Client: The target is ribosomal RNA small subunit methyltransferase G from Chloroflexota: MEDFKIAAGSMGIDLSPGQITQFEIYYQSLGDWNERVNLTSITERAEVFTKHFLDSLSCLIALPKLPKHVVDVGAGAGFPGLALKIAQPHIQLTLVESTGKKVKFLRFMVEELALENMTVLHNRAEEVGRLPAHRGRYDLALARAVAGLPVLAEYMLPLLKKGGLMLAQKGRDPGDEVRAAANALGILGGVHRRTLSVAVPNLKAERHLVLVKKMKETPKQYPRRAGTPAKKPIR

The starting nanobody, numbered sequentially, is: QVQLQESGGGLVQPGGSLRLSCAASGSVFSKNPRGWYRQAPGKQREPVAISTPSGRTKYAEPVKGRFTISRDNAQNKVYLQMNSLKPEDTAVYYCWLLGNSTGADSWGQGTQVTVSS

Computed backbone of the complex, before any changes:
């Protein structure tokens, strides 16, 4: 755990003893549940702490203090959202996940880590973006490597307040992808603001953070019905 | 506000046993993660045994099979049974309770455990 605290510290993140214990509980719970539910292919301790925990925390390089209302789209086993919630407990975090077994794991983790101000939605992202309780309500939307940028934008931008931010974690340099997505972003009410190359401690693979700001309301026809964004991305 | 008070530390020979007790006062005993940390001279405070809200227990690798955490909710107490003690278990042992989103964690004052011939 000392190595993890030092690695997080190199990104400007000073984890308390209690927060480090929450990450240990998270790691051990992932291992326990992964025997029954395929939550992740990454099970070695050093790799989990690097490729999941530190990778998730690298979002704080772009946004050192997260805004209050946050949604994680396609949360999976809780990355990046749960890791960020441990590091910054002040946020109100909604996790969106369509797979029932993963939703059960996420709800278990909320209780096991004693996290407050948490919501876990068993839904497709397209459905949540049409719900009045969630549409246009968030300051920040997060996603890690779940789809191409136009598809992510259709999931995420409808959820944001005007002035809110979409943050997408990408591996290789997404420059061409960002340029190709410019029209889709515009239609959905967003504008690309930054692409940040980040160094994740102990990880040699490239990592990038793409930030999109919501400038205008997303048209009411978006998000389209579940499945359509992935099959027919906005050009 | 939760106040935590440890007892049961002391000097013991290698191979011996001790039972630490932690009494909570000031608030109803929380369901939050709780347990025991220790700090050896010149080292950082480290978790030893943790009880989670689901009733699961987590142990540091050096103490697995030798230490057992338990609780008595009726008396608002948490215990650490330490068996087969080794010199490397020498430390100040702290009772700990994870804080909520607006509060800091709660810590006891610590109780010294010394394992020496």
């Amino acid at each position: 755990m000392e190595d993890f605290k030092i690695a997080a510290g190199s990104m400007g993140i000073d984890l308390s003893p209690g927060q480090i214990t929450q990450f240990e509980i998270y790691y051990q719970s992932l291992g326990d549940w992964n025997e029954r539910v395929n939550l992740t292919s990454i099970t070695e301790r050093a790799e989990v702490f690097t490729k999941h925990f530190l990778d998730s925390l690298s979002c704080l390089i772009a946004l050192p203090k997260l805004p209050k209302h946050v949604v994680d789209v396609g949360a999976g086993a809780g990355f990046p959202g749960l890791a960020l919630k441990i590091a910054q407990p002040h946020i109100q975090l909604t996790l969106v996940e369509s797979t029932g077994k993963k939703v059960k794991f996420l709800r278990f983790m909320v209780e096991e880590l004693a996290l407050e101000n948490m919501t876990v939605l068993h839904n497709r992202a397209e459905e949540v973006g049409r719900l009045p309780a969630h549409r246009g309500r968030y300051d920040l939307a997060l996603a890690r490597a779940v789809a191409g940028l136009p598809v992510l934008a259709e999931y995420m931008l409808p959820l944001l307040k005007k002035g809110g931010l979409m943050l997408a974690q990408k591996g290789r340099d997404p420059g061409d992808e960002v340029r190709a997505a410019a029209n889709a972003l515009g239609i959905l009410g967003g504008v690309h603001r930054r692409t940040l190359s980040v160094a994740v401690p102990n990880l040699k693979a490239e990592r990038h953070l793409v930030l999109v700001k919501k400038m205008k309301e997303t048209p009411k026809q978006y998000p389209r019905r579940a499945g359509t964004p992935a099959k027919k991305p906005i050009r | 506000q939760v106040q935590l008070q440890e007892s049961g530390g002391g000097l013991v020979q290698p191979g011996g046993s001790l039972r630490l007790s932690c009494a909570a006062s000031g608030s109803v005993f929380s369901k939050n993660p709780r347990g025991w940390y220790r700090q050896a001279p010149g080292k950082q405070r480290e978790p030893v045994a943790i009880s989670t809200p689901s009733g699961r227990t987590k142990y540091a690798e050096p103490v697995k099979g030798r230490f057992t955490i338990s609780r008595d909710n009726a008396q608002n107490k948490v215990y650490l049974q330490m068996n087969s003690l080794k010199p490397e278990d020498t430390a100040v042992y702290y009772c700990w309770l994870l804080g909520n989103s607006t509060g800091a964690d709660s810590w006891g004052q610590g109780t010294q455990v010394t394992v020496s011939s």

Consultant: Every structure and outcome here comes from computation rather than measurement.

Client: The first step is Ser54→Leu, Leu98→Tyr and Asn100→Gly. Ser54 hydrogen-bonds to target Glu112, Leu98 rests against target Gly18 and Gln22, and Asn100 grazes target Glu116. Is that positive, negative or null for affinity?

Consultant: Negative, the predictions say, so the starting design remains the parent. Leu54 meets target Phe108 and Glu111 but gives up the side-chain bond to Glu112. Tyr98 bonds to target Gln22, and Gly100 makes no lasting contact. Losing the serine hydroxyl may matter, though no mutation is isolated.

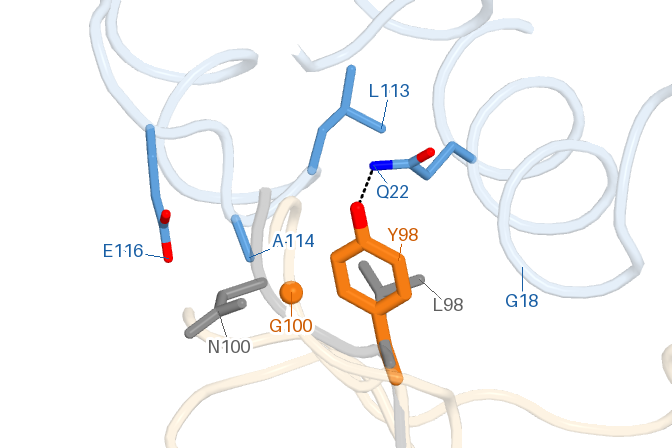
Leu98→Tyr and Asn100→Gly, with old side chains gray, new ones orange, and target residues including Gly18, Gln22 and Glu116 blue. Each close-up shows one of several predicted models, with close polar atoms joined by dashes; the text follows the consensus of the predictions, so the two can differ.

Client: In CDR2, Lys58 touches target Gln28 and forms a salt bridge with target Asp32. Does Lys58→Tyr sacrifice binding strength?

Consultant: No, predicted strength improves, and this becomes the parent. Tyr58 lies against target Ile25, Gln28 and Glu112 and hydrogen-bonds to Ser29 and Glu112. A ring with a polar tip apparently suits this mixed helical surface better than a flexible, charged chain.

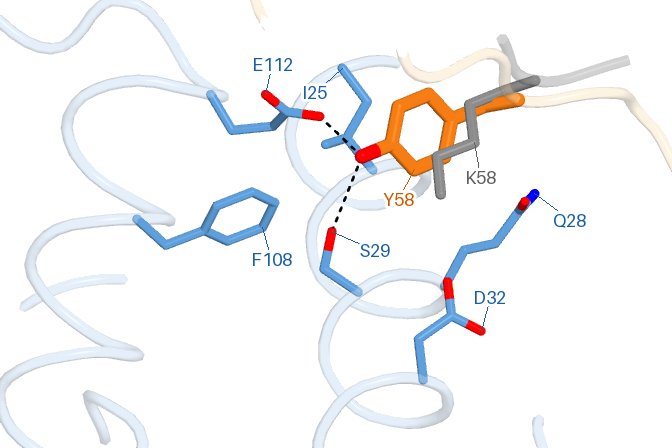
Lys58→Tyr beside target Ile25, Gln28, Ser29, Asp32 and Glu112.

Client: Asp105, in CDR3, hydrogen-bonds to the backbone of target Gly18. I'd welcome your opinion on whether Asp105→Asn pushes affinity up or down.

Consultant: Down, as modelled, so the parent stays. Asn105 keeps that bond, while binder Ser101 loses its backbone bond to target Glu116. A negative charge may be preferred here, near the start of a target helix, where backbone NH groups lie exposed.

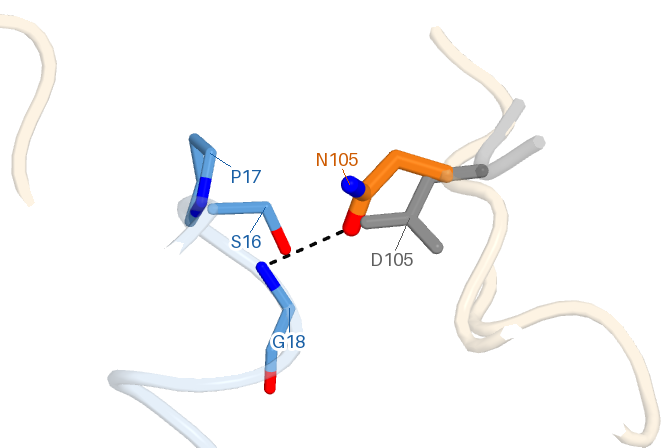
Asp105→Asn with target Ser16, Pro17 and Gly18.

Client: Summarise the binding consequence of Leu98→Ser with Asp105→Met. Both original residues contact target Gly18, and the leucine also meets Gln22.

Consultant: Reduced binding is predicted, and neither is kept. Ser98 loses steady contact, and Met105 leans on target Pro17, Gly18 and Thr21 without the hydrogen bond. The binder shifts, and its Tyr58 loses its bonds to target Ser29 and Glu112, so the damage seems to spread beyond CDR3.

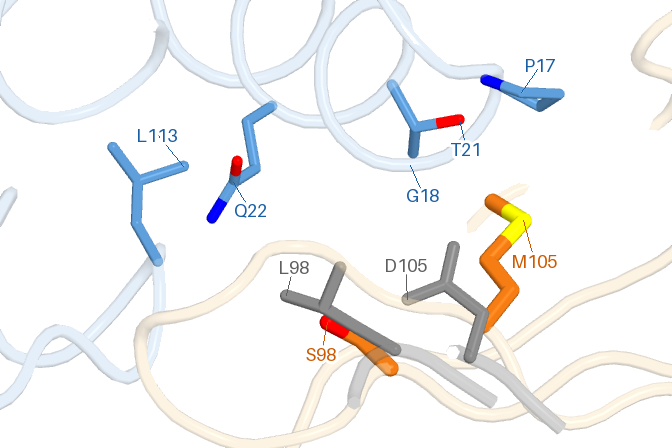
Asp105→Met and Leu98→Ser near target Pro17, Gly18, Thr21 and Gln22.

Client: Thr52, in CDR2, hydrogen-bonds to target Glu112, and Asp105 to target Gly18. Does Thr52→Asn with Asp105→Lys cost us anything?

Consultant: Yes, a great deal of predicted binding, so the parent stands. The binder cannot be placed reliably, leaving no contacts to explain the result. Reversing the charge beside the helix start is one suspect.

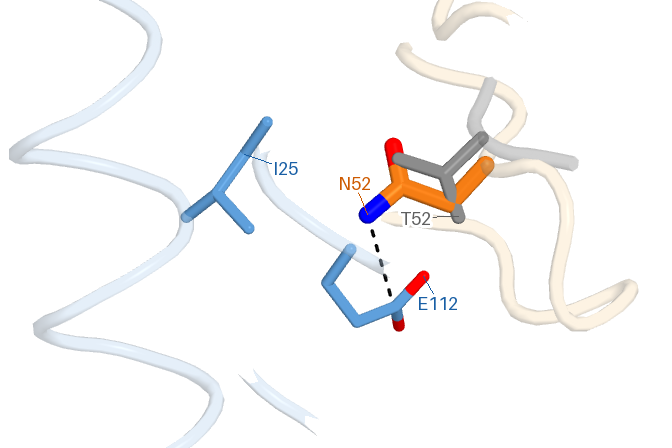
Thr52→Asn with target Ile25 and Glu112.

Client: Tyr58 bridges target Ser29 and Glu112, and Trp96 in CDR3 covers target Gly18 and Thr21. So if I introduce Tyr58→His and Trp96→Asn, does binding go down?

Consultant: Yes, it is expected to drop steeply, and both are discarded. His58 retains only target Gln28, Asn96 has no stable partner, and binder Tyr37 loses its bond to target Pro17. The smaller side chains probably cannot span what the large rings cover.

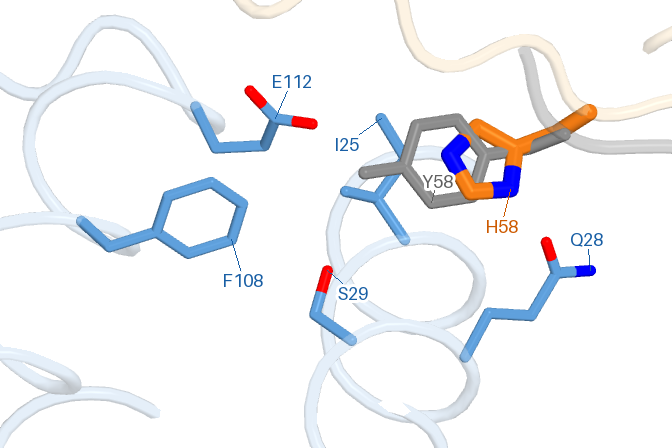
Tyr58→His among target Ile25, Gln28, Ser29 and Glu112.

Client: Ala104, in CDR3, has no persistent contact with the target. Rate Ala104→Thr as positive, negative or null for affinity.

Consultant: Null, by prediction, so the parent keeps alanine. Thr104 does not engage the target either, which presumably explains why little changes.

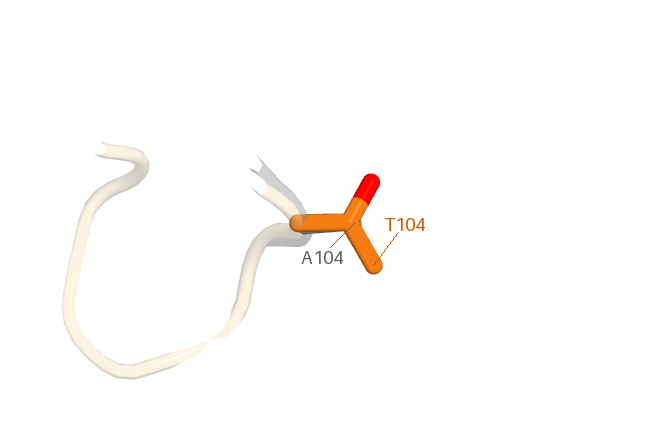
Ala104→Thr, with no target residue close enough to be drawn.

Client: Arg56 touches target Phe108, Leu98 meets target Gly18 and Gln22, and Asn100 skims target Glu116. Does combining Arg56→Ile, Leu98→His and Asn100→His sacrifice strength?

Consultant: Yes, computed strength falls sharply, and the parent is unchanged. Ile56 contacts target Phe108 and Glu112, His98 touches target Gly18 and bonds to Gln22, and His100 stays peripheral. These contacts do not readily explain so large a loss.

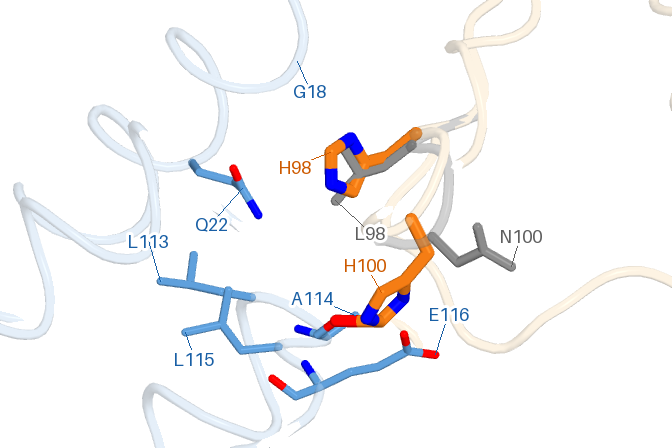
Leu98→His and Asn100→His near target Gly18, Gln22 and Glu116.

Client: Pro33 in CDR1 touches target Ile25, Leu98 meets target Gly18 and Gln22, and Ser101 hydrogen-bonds to target Glu116. Do Pro33→Leu, Leu98→Tyr and Ser101→Lys push affinity up or down?

Consultant: Up, in the predictions, and all three enter the parent. Leu33 reaches target Leu113 and Ala114 as well as Ile25, plausibly filling a hydrophobic patch. Tyr98 keeps the leucine's partners, Lys101 touches target Glu116 without hydrogen bonds, and binder Arg56 gains a salt bridge to target Glu112. The credit belongs to the combination.

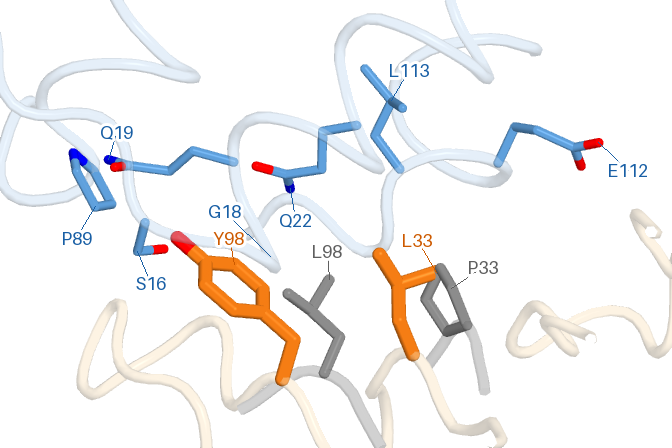
Leu98→Tyr and Pro33→Leu with target Gly18, Gln22, Glu112 and Leu113.

Client: Lys31 in CDR1 only brushes target Glu111, Ala114 and Glu116, while Arg56 has that salt bridge and touches target Phe108. Summarise the consequence of Lys31→Asn with Arg56→Asn.

Consultant: Enhanced binding is predicted, making this the parent. Asn31 hydrogen-bonds to target Glu116 and the backbone of Ala114 and Leu115, while Asn56 hydrogen-bonds to target Glu112. A short amide may fit that target loop better than lysine, though the two mutations are not separated.

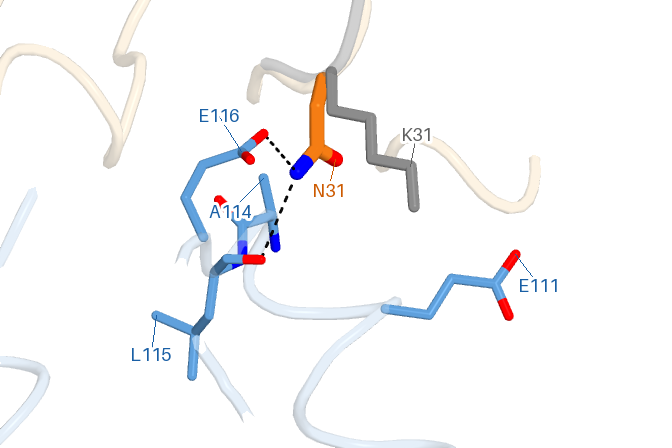
Lys31→Asn beside target Glu111, Ala114, Leu115 and Glu116.

Client: Ser54 touches target Glu111 and bonds to Glu112, and Tyr98 lies over target Gly18 and Gln22. Does Ser54→Met with Tyr98→Ser cost us anything?

Consultant: Yes, modelled binding weakens, so we keep the parent. Met54 adds contact with target Phe108 but lacks the hydrogen bond, and Ser98 disengages. Binder Asn31 also loses its bonds to target Leu115 and Glu116. The missing hydroxyl at 54 or the missing ring at 98 could each be responsible.

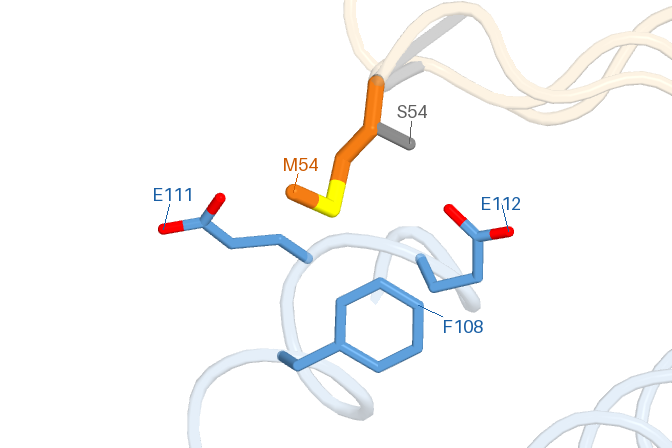
Ser54→Met with target Phe108, Glu111 and Glu112.

Client: So if I introduce Tyr98→Glu alone, replacing the ring against target Gly18 and Gln22, does binding go down?

Consultant: Yes, predicted binding drops heavily, and tyrosine stays. Glu98 hydrogen-bonds to target Gln22 but no longer covers Gly18, and binder Asn31 again loosens. A hydrogen bond seems a poor exchange for packing here, particularly from a charged group that prefers water.

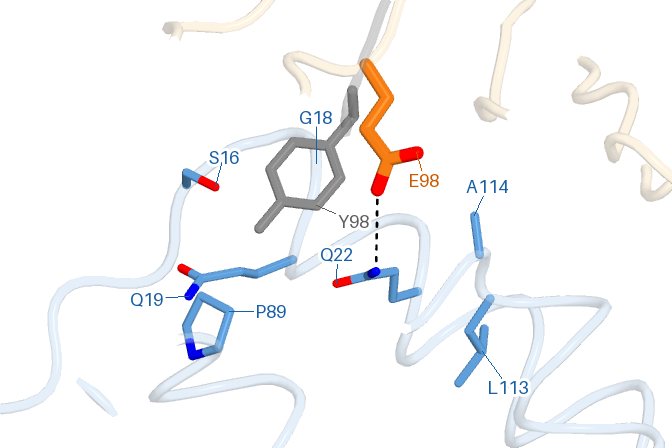
Tyr98→Glu near target Gly18, Gln19, Gln22 and Pro89.

Client: Tyr58 bonds to target Ser29 and Glu112, Tyr98 covers target Gly18 and Gln22, and Asp105 bonds to target Ser16 and Gly18. How do you rate Tyr58→Thr, Tyr98→His and Asp105→Ser together?

Consultant: Strongly negative for expected affinity, so none carries forward. Thr58 hardly reaches target Gln28, Ser105 just grazes target Gly18, and His98 holds only target Gln22. Shrinking three interface side chains probably removes too much at once.

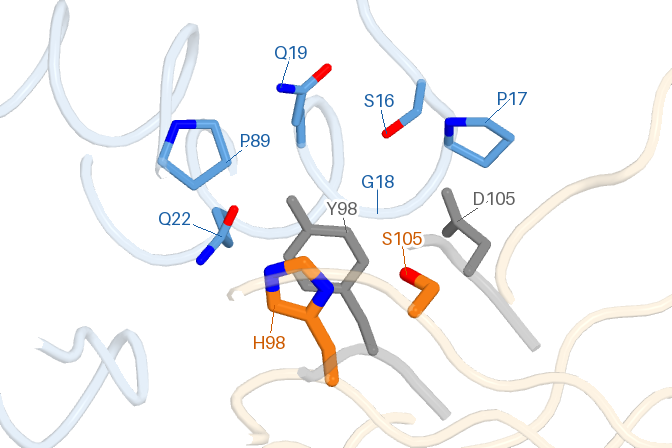
Tyr98→His and Asp105→Ser with target Ser16, Pro17, Gly18 and Gln22.

Client: Does Tyr98→Met, at that same contact with target Gly18 and Gln22, sacrifice strength?

Consultant: Yes, predicted strength falls, and the parent holds. Met98 touches the same residues, but binder Asn31 loses some of its grip on target Ala114, Leu115 and Glu116. The rigid ring may help seat the binder in a way that a flexible chain cannot.

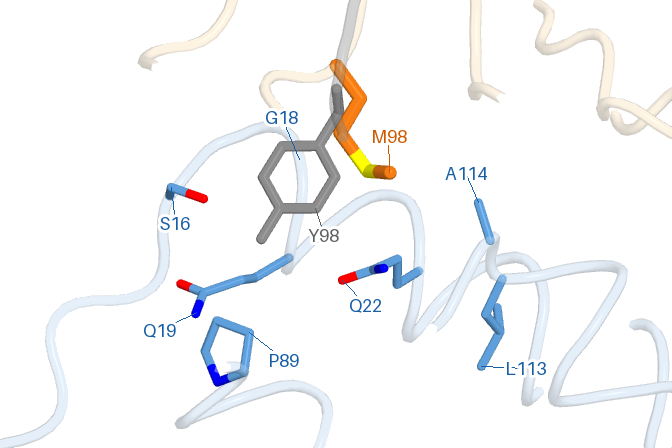
Tyr98→Met near target Gly18, Gln22, Leu113 and Ala114.

Client: Thr52 both touches and hydrogen-bonds to target Glu112. In your opinion, does Thr52→Val push affinity up or down?

Consultant: Down, as computed, so threonine stays. Val52 keeps the touch but loses the bond. Binder Asn100 gains a bond to target Ala114, while binder Asn31 loses contacts along that loop. Since valine has nearly threonine's shape, the hydroxyl is probably what matters.

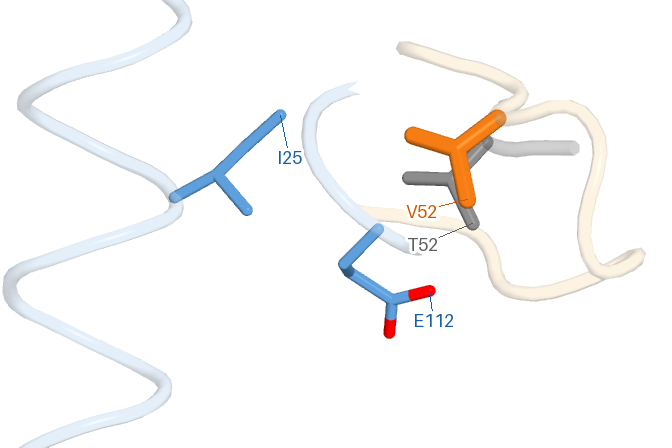
Thr52→Val beside target Ile25 and Glu112.

Client: Which design is best overall?

Consultant: The one carrying Lys31→Asn, Pro33→Leu, Arg56→Asn, Lys58→Tyr, Leu98→Tyr and Ser101→Lys. It has a confidently modelled interface and is predicted to bind far better than the start: QVQLQESGGGLVQPGGSLRLSCAASGSVFSNNLRGWYRQAPGKQREPVAISTPSGNTYYAEPVKGRFTISRDNAQNKVYLQMNSLKPEDTAVYYCWLYGNKTGADSWGQGTQVTVSS

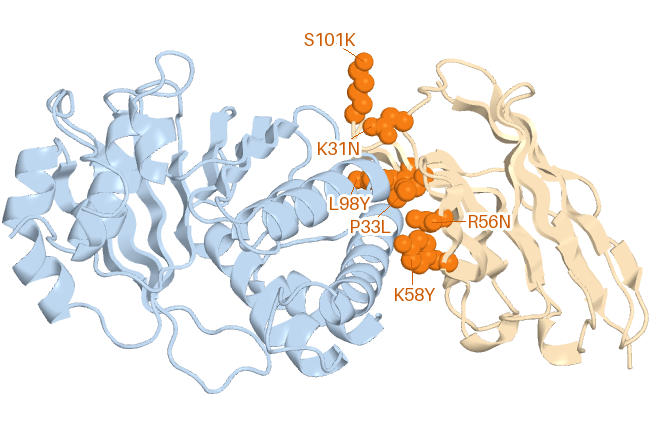
The final complex, with the target pale blue, the binder pale orange and side chains that differ from the start as orange spheres.

Client: What does this target want from a binder?

Consultant: The predictions favor hydrogen-bond donors around target Glu112, supplied by binder Thr52, Ser54, Asn56 and Tyr58. Single mutations support Thr52 and Tyr58, whose ring also reaches the target helix bearing Ile25 and Gln28.

Around target Pro17 to Gln22, they favor the binder's aromatic Trp96 and Tyr98 and its negatively charged Asp105, with framework Tyr37 and Trp107 alongside. Near target Ala114, they favor a short amide at binder position 31 and a hydrophobic side chain at 33, though that evidence comes only from combinations.

They argue against small, charged or flexible replacements for binder Tyr98, shrinking the rings at 58 and 96, removing the charge at 105, and trading the hydroxyls at 52 and probably 54 for purely hydrophobic contact.